# Substitutions in a minibinder against a Caenorhabditis Ig-like domain-containing protein

The target is an Ig-like domain-containing protein from Caenorhabditis.

Target sequence: MDFTDHTVGSPVINRSSYFKQDFRLGYKLKLFCEASGSPRPAIVWYHRGVQVDPDHNRTIRNTMHGTTIASYLDIDPSSIGDKGEYECVATNGKGSRVKKFLTDYQY

Starting binder sequence: NFPEEDLEELERRYFPDPADRRAYRRLRRYAERRMGVSIFDVTERQTRRLARRGRRLGITLRQMRRIFEMQFQDFDFDEWLRRQ

The predicted pose of the binder on its target:
Amino acid sequence: MDFTDHTVGSPVINRSSYFKQDFRLGYKLKLFCEASGSPRPAIVWYHRGVQVDPDHNRTIRNTMHGTTIASYLDIDPSSIGDKGEYECVATNGKGSRVKKFLTDYQY
Amino acid sequence: NFPEEDLEELERRYFPDPADRRAYRRLRRYAERRMGVSIFDVTERQTRRLARRGRRLGITLRQMRRIFEMQFQDFDFDEWLRRQ
Repeated sequence: MDFTDHTVGSPVINRSSYFKQDFRLGYKLKLFCEASGSPRPAIVWYHRGVQVDPDHNRTIRNTMHGTTIASYLDIDPSSIGDKGEYECVATNGKGSRVKKFLTDYQY
Repeated sequence: NFPEEDLEELERRYFPDPADRRAYRRLRRYAERRMGVSIFDVTERQTRRLARRGRRLGITLRQMRRIFEMQFQDFDFDEWLRRQ
């Protein structure tokens, strides 16, 4: 039987960066997303619909505590291409939850 | 690496005026204690409920605009204000 609202144990977002995030070109852009669920969720990051791949200036670091996972996306140095919509997607076998962010740079 | 960002650091950065930080904390506390929701994980309906309550929480319209535009996706503060 499927609920129309919230399935027990499905992911929830406890804390995160704010929806609107400014960054300064050449400086660090940081986003974080903390989710809980039973079983503990996994978090995947997307930028403009494409999964973020770690590389030399993009790192994803996860920490786990009990039923909670905190995920940190650090982009350093940032560039013009790092602007736009980001998502963290928390998923477990019970469901998924999406948190969106909108980033823009300042001169 | 840069230490992980926490709520206090974000509040200081995005609300440097202490009165604005207190207003934000009042709204977050109301969501948690009266509505049973995290301000980071609210529906559009819950966001509109928070907007209706903001003035009764002692939050000015200027503060509400800053908070709502920064915190909540898909919320048009000007449209909401026109309907009040």

All structures and binding effects described here are predicted by computation, not measured in a laboratory.

## L10Q

L10Q, in binder helix 1, is predicted to stabilize the complex greatly. The leucine rests against target Y18 and F32. Glutamine leaves F32, lies against target S17 and Y18, and hydrogen bonds to the backbone of S16 and Y18. Its amide probably satisfies exposed main-chain groups that leucine can only cover. Nearby, binder D6 gains contact with target Y72, while binder R13 forms a salt bridge and Y14 a hydrogen bond with target D22. This mutant becomes the parent sequence.

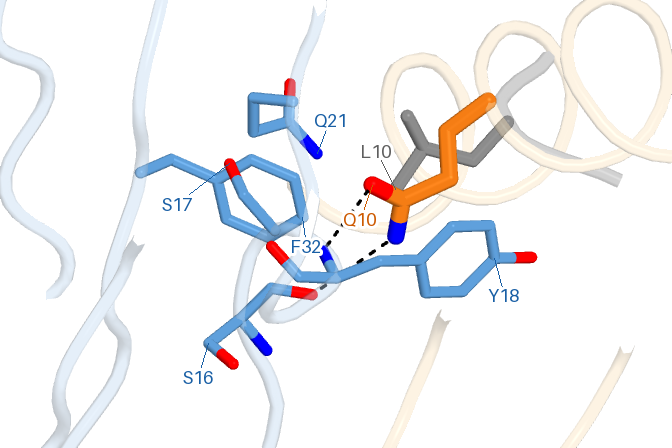
L10Q is shown with the old side chain in gray, the new one in orange, and target S16, S17, Y18, Q21 and F32 in blue. Each close-up shows one of several predicted models, with close polar atoms joined by dashes; a bond that most other predictions lack is treated as absent in the text.

## P3Y, F40Y and D41R

The mutant carrying P3Y, F40Y and D41R is expected to be a much weaker binder and is not kept. In helix 1, Y3 loses proline's contact with target R15 and reaches target T63, A70 and Y72. In a binder loop, Y40 loses contact with target Y18 and the backbone hydrogen bond to target K99. R41 gives up aspartate's salt bridge with target R97 and its hydrogen bond to the target I13 backbone. Reversing the charge near R97 is a plausible cost, although no substitution is isolated here.

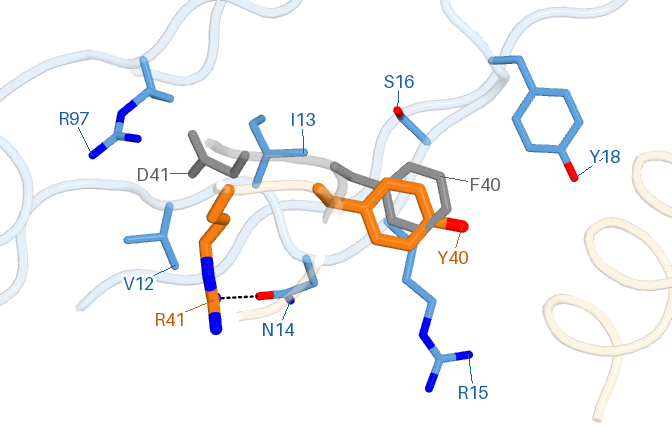
F40Y and D41R are shown with target I13, N14, Y18 and R97.

## L7A, F15L and R49H

Together, L7A, F15L and R49H leave predicted stability about the same, and the parent sequence is retained. Shortening binder L7 removes its contacts with target R15 and F32, and loop residue L15 does not keep phenylalanine's contact with target Y18. In helix 3, H49 newly meets target M1 and F3. Gains may offset losses, or these contacts may contribute little.

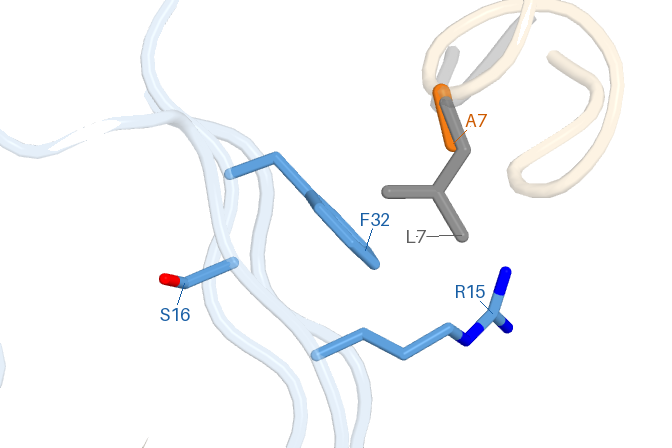
L7A is shown with target R15, S16 and F32.

## F40D

F40D is predicted to destabilize the complex and is discarded. The binder's phenylalanine lies across target N14, R15, S16 and Y18. Aspartate keeps the backbone hydrogen bond to target K99 and adds one to the S16 backbone, but no longer reaches N14 or Y18. Binder Q10 also loses its bond to S16. The new polar contact apparently cannot replace the broad surface of the ring.

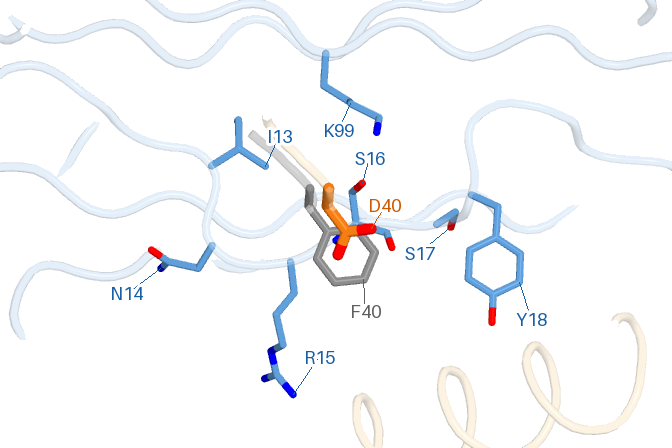
F40D is shown beside target I13 through Y18 and K99.

## F40E

F40E is also expected to give a weaker binder, so the parent sequence keeps F40. Glutamate touches target R15 and S16 and preserves the backbone bond to target K99, yet its extra length does not recover target N14 or Y18. Binder R13 and Y14 lose their bonds to target D22. Despite the basic target residues nearby, this site seems to prefer aromatic packing to negative charge.

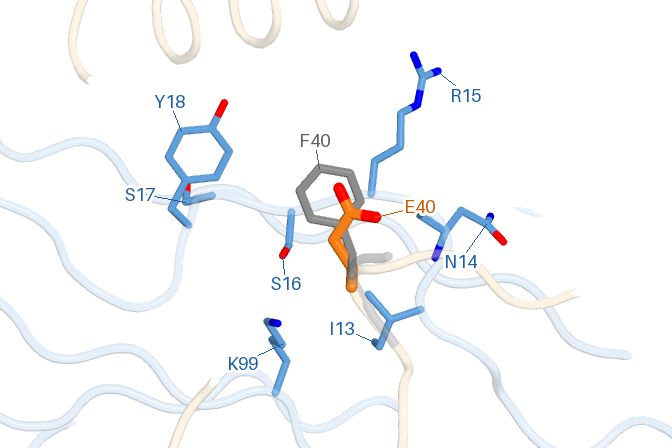
F40E is shown beside target I13 through Y18 and K99.

## Q10F, F40D and Q73E

Combining Q10F, F40D and Q73E is predicted to destabilize the complex severely, and the mutant is dropped. It cannot be placed reliably on the target, so its contacts are unknown. In the parent sequence, Q10 bonds to the target backbone, F40 touches target Y18, and loop residue Q73 meets target F19 and K100. A phenylalanine side chain cannot make glutamine's hydrogen bonds, which may compound the cost of F40D.

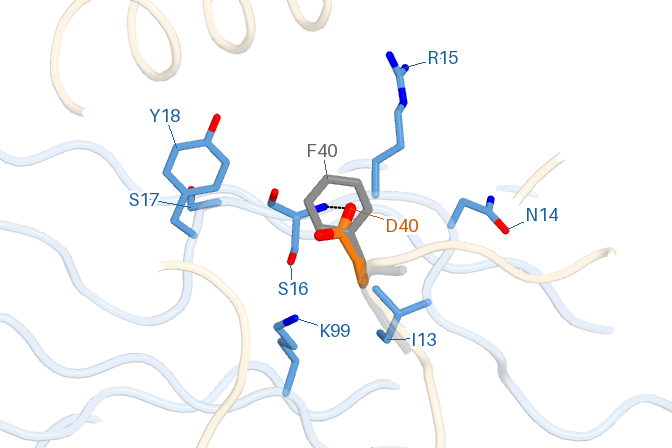
The F40D substitution of this mutant is shown with target R15, S16, Y18 and K99.

## N1S

N1S has essentially no effect on predicted binding and is not carried forward. The binder's terminal asparagine has no consistent partner, whereas serine hydrogen bonds to target R15. A bond at a chain end may be worth little because it competes with water and restrains a mobile residue.

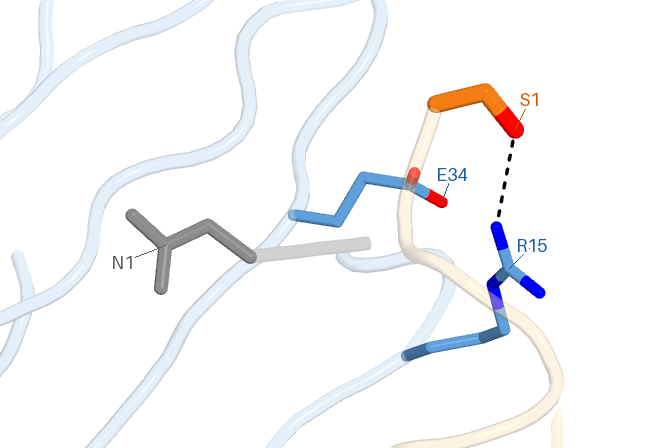
N1S is shown with target R15 and E34, with the old binder laid onto the new pose.

## F2H, Q10N and F40A

A much weaker binder is expected from F2H, Q10N and F40A, so the parent sequence stands. Binder position 2 only grazes target Y72 with either side chain. N10 retains an amide but loses the hydrogen bonds to target S16 and Y18, presumably because it is one methylene too short. A40 keeps target R15 and the backbone bond to K99 but loses N14, S16 and Y18. The losses at positions 10 and 40 could both contribute.

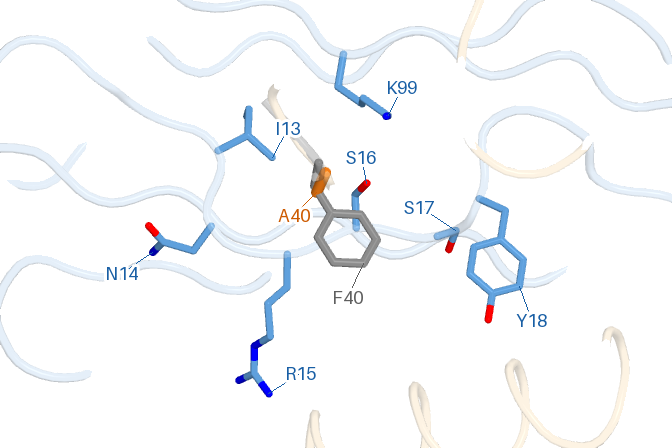
F40A is shown with target N14, R15, S16, Y18 and K99.

## N1D, P3Y and Q10I

N1D, P3Y and Q10I are jointly predicted to destabilize the complex greatly and are set aside. No dependable binding geometry emerges. In the parent sequence, N1 has no lasting target contact and P3 lies against target R15 and E34. Isoleucine lacks the amide with which binder Q10 holds the target backbone. That is a likely cause, but P3Y also appears in an earlier unfavorable mutant and may share responsibility.

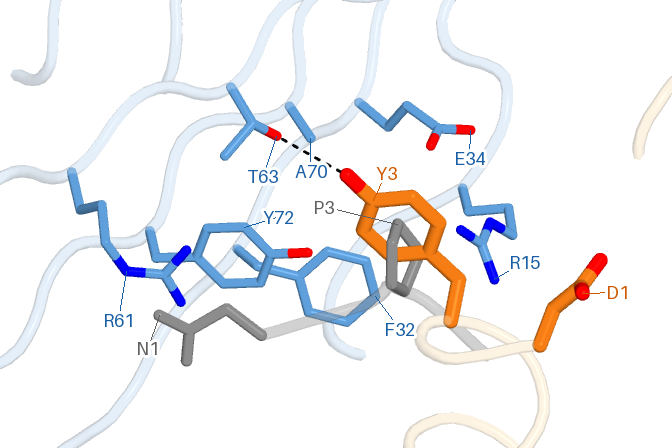
P3Y and N1D are shown with target R15, E34, T63 and Y72.

## Q71L

Q71L, in binder helix 4, is predicted to stabilize the complex and joins L10Q in the parent sequence. Both side chains lie against target Y18. Elsewhere, binder D6 loses its packing against target Y72, and binder F40 its contact with target N14, so the contacts alone do not explain the gain. Leucine may offer the tyrosine ring a better nonpolar surface, without the cost of stripping water from an amide.

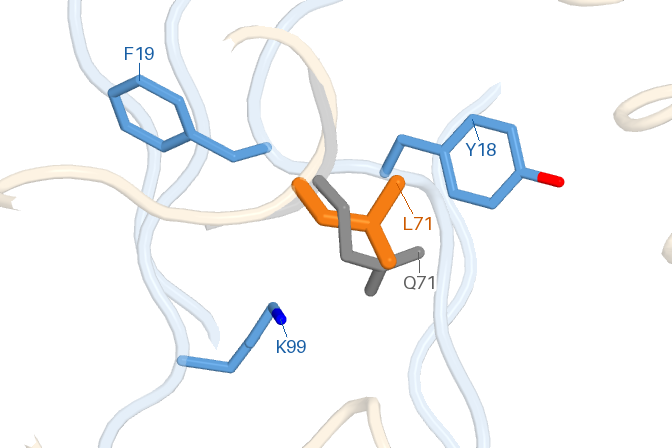
Q71L is shown with target Y18, F19 and K99.

## E44P, M70R and Q73E

The mutant with E44P, M70R and Q73E is expected to be a stronger binder, and all three substitutions enter the parent sequence. In helix 4, R70 preserves methionine's packing against target Y18 and K20 and its main-chain pairing with target F19 and K20. It adds a hydrogen bond to the K20 backbone and a salt bridge with target D22, while binder R13 and Y14 lose their earlier bonds to D22.

Binder E73 stays against target F19 and K100 and gains a salt bridge with the lysine. Position 44, in helix 3, has no persistent target contact before or after. Complementary charge plausibly explains the improvement, but no single substitution can be credited.

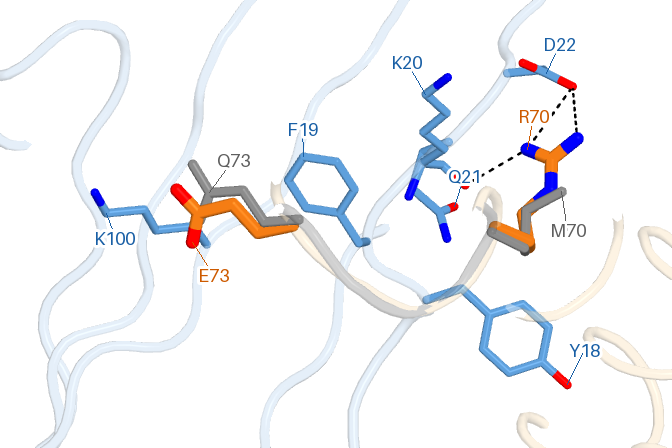
M70R and Q73E are shown with target Y18, F19, K20, D22 and K100.

## L71R

L71R is predicted to destabilize the complex sharply, and leucine is retained. Arginine still touches target Y18 but brings a positive charge close to target K99. Binder Y24 loses contact with Y18, and binder Q10 and Y14 lose hydrogen bonds to target S16 and Q21, respectively. Repulsion probably disturbs the fit around Y18, consistent with neutral glutamine faring better here and nonpolar leucine better still.

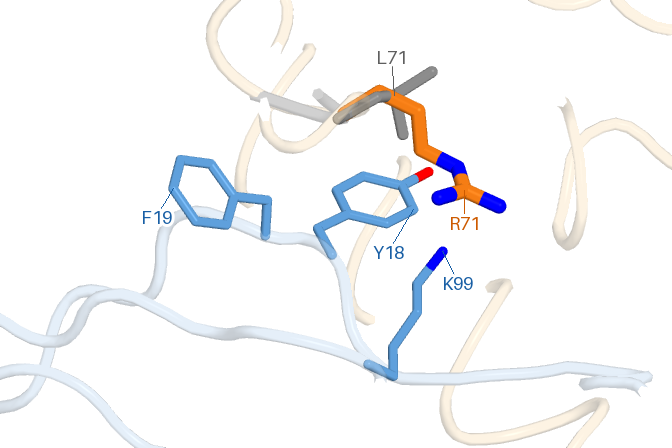
L71R is shown with target Y18, F19 and K99.

## F40Y

With F40Y alone, the mutant is expected to bind about as well as the parent sequence, which stays unchanged. Tyrosine reproduces phenylalanine's contacts with target R15, S16 and Y18 and its backbone bond to target K99. The ring thus appears to be the useful feature. This also points toward P3Y or D41R as the liability in the earlier combination, although the parent sequence has changed since.

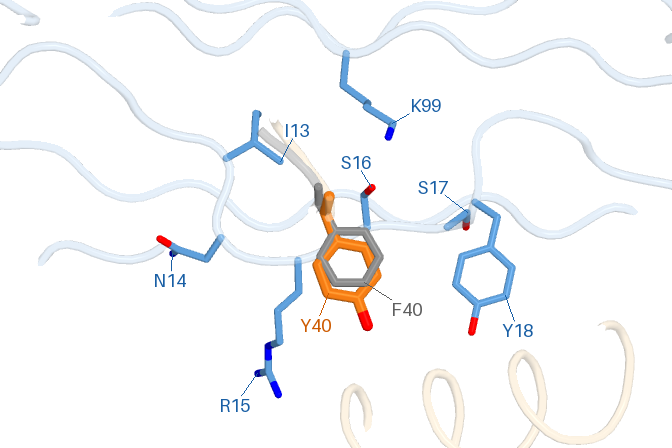
F40Y is shown with target R15, S16, Y18 and K99.

## E69R

E69R is predicted neither to stabilize nor to destabilize the complex appreciably, and it is not adopted. Either side chain at this helix 4 position only brushes target F19 and K20, although binder D6 loses a hydrogen bond to target Y72. The charge reversal is probably tolerated because position 69 lies at the margin of the interface.

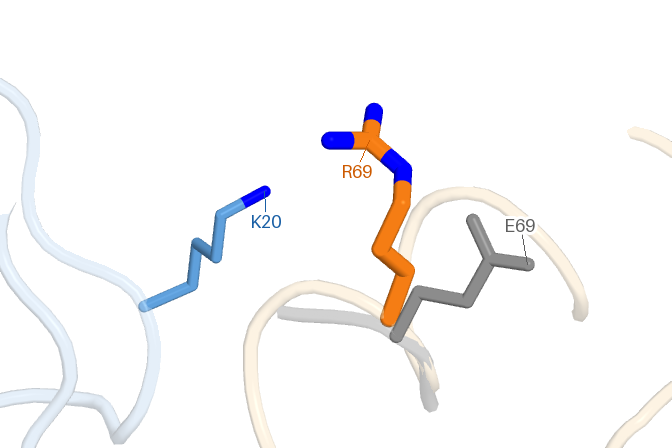
E69R is shown with target K20.

## F2Y, Q10F and F40E

F2Y, Q10F and F40E together are expected to yield a far weaker binder and are rejected. The binding geometry is too uncertain to assign contacts. In the parent sequence, F2 rests on target Y72, while Q10 and F40 both engage target S16 and Y18. As in the earlier mutant with Q10F and F40D, removing both the amide and the position 40 ring probably loosens the hold on that segment.

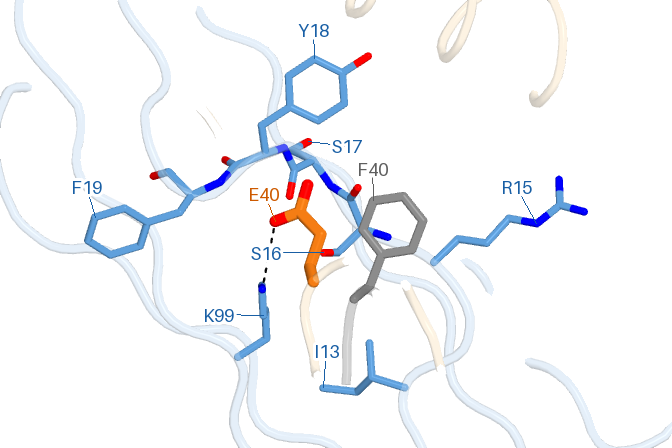
The F40E substitution of this mutant is shown with target R15, S16, Y18 and K99.

## F2L

Predicted stability is essentially unchanged by F2L, and the parent sequence is kept. Phenylalanine, at the start of binder helix 1, lies against target Y72, which leucine scarcely reaches. This peripheral aromatic contact therefore seems dispensable.

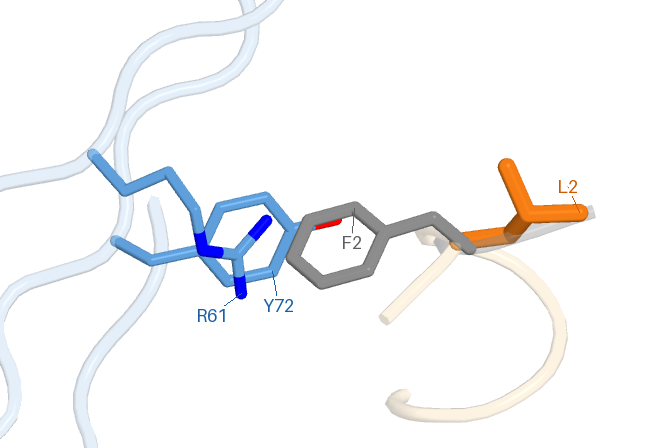
F2L is shown with target R61 and Y72.

## L10Q, E44P, M70R, Q71L and Q73E combined

The best design carries these five substitutions and is expected to be a much stronger binder than the starting sequence, with a confidently modelled interface.

Final binder sequence: NFPEEDLEEQERRYFPDPADRRAYRRLRRYAERRMGVSIFDVTPRQTRRLARRGRRLGITLRQMRRIFERLFEDFDFDEWLRRQ

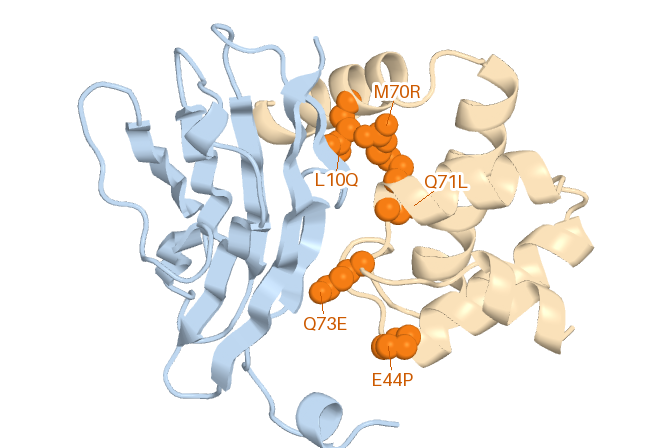
The final complex is shown with the target in pale blue, the binder in pale orange, and side chains that differ from the start as orange spheres.

The predictions favor a binder that surrounds target Y18 and hydrogen bonds to the neighboring backbone. On the binder, this means glutamine at position 10 to reach the main chain of target S16 and Y18, phenylalanine or tyrosine at position 40, and a nonpolar side chain such as leucine at position 71. Around this center, the favored design pairs binder D41, R70 and E73 with target R97, D22 and K100, respectively, although their individual contributions are untested.

Binder positions 1, 2 and 69 tolerate the single substitutions tried. The predictions disfavor acidic residues at position 40 and positive charge at position 71, beside target K99. With less certainty, because the substitutions come in combinations, they also disfavor asparagine, isoleucine or phenylalanine at position 10, alanine at position 40, tyrosine at position 3 and arginine at position 41.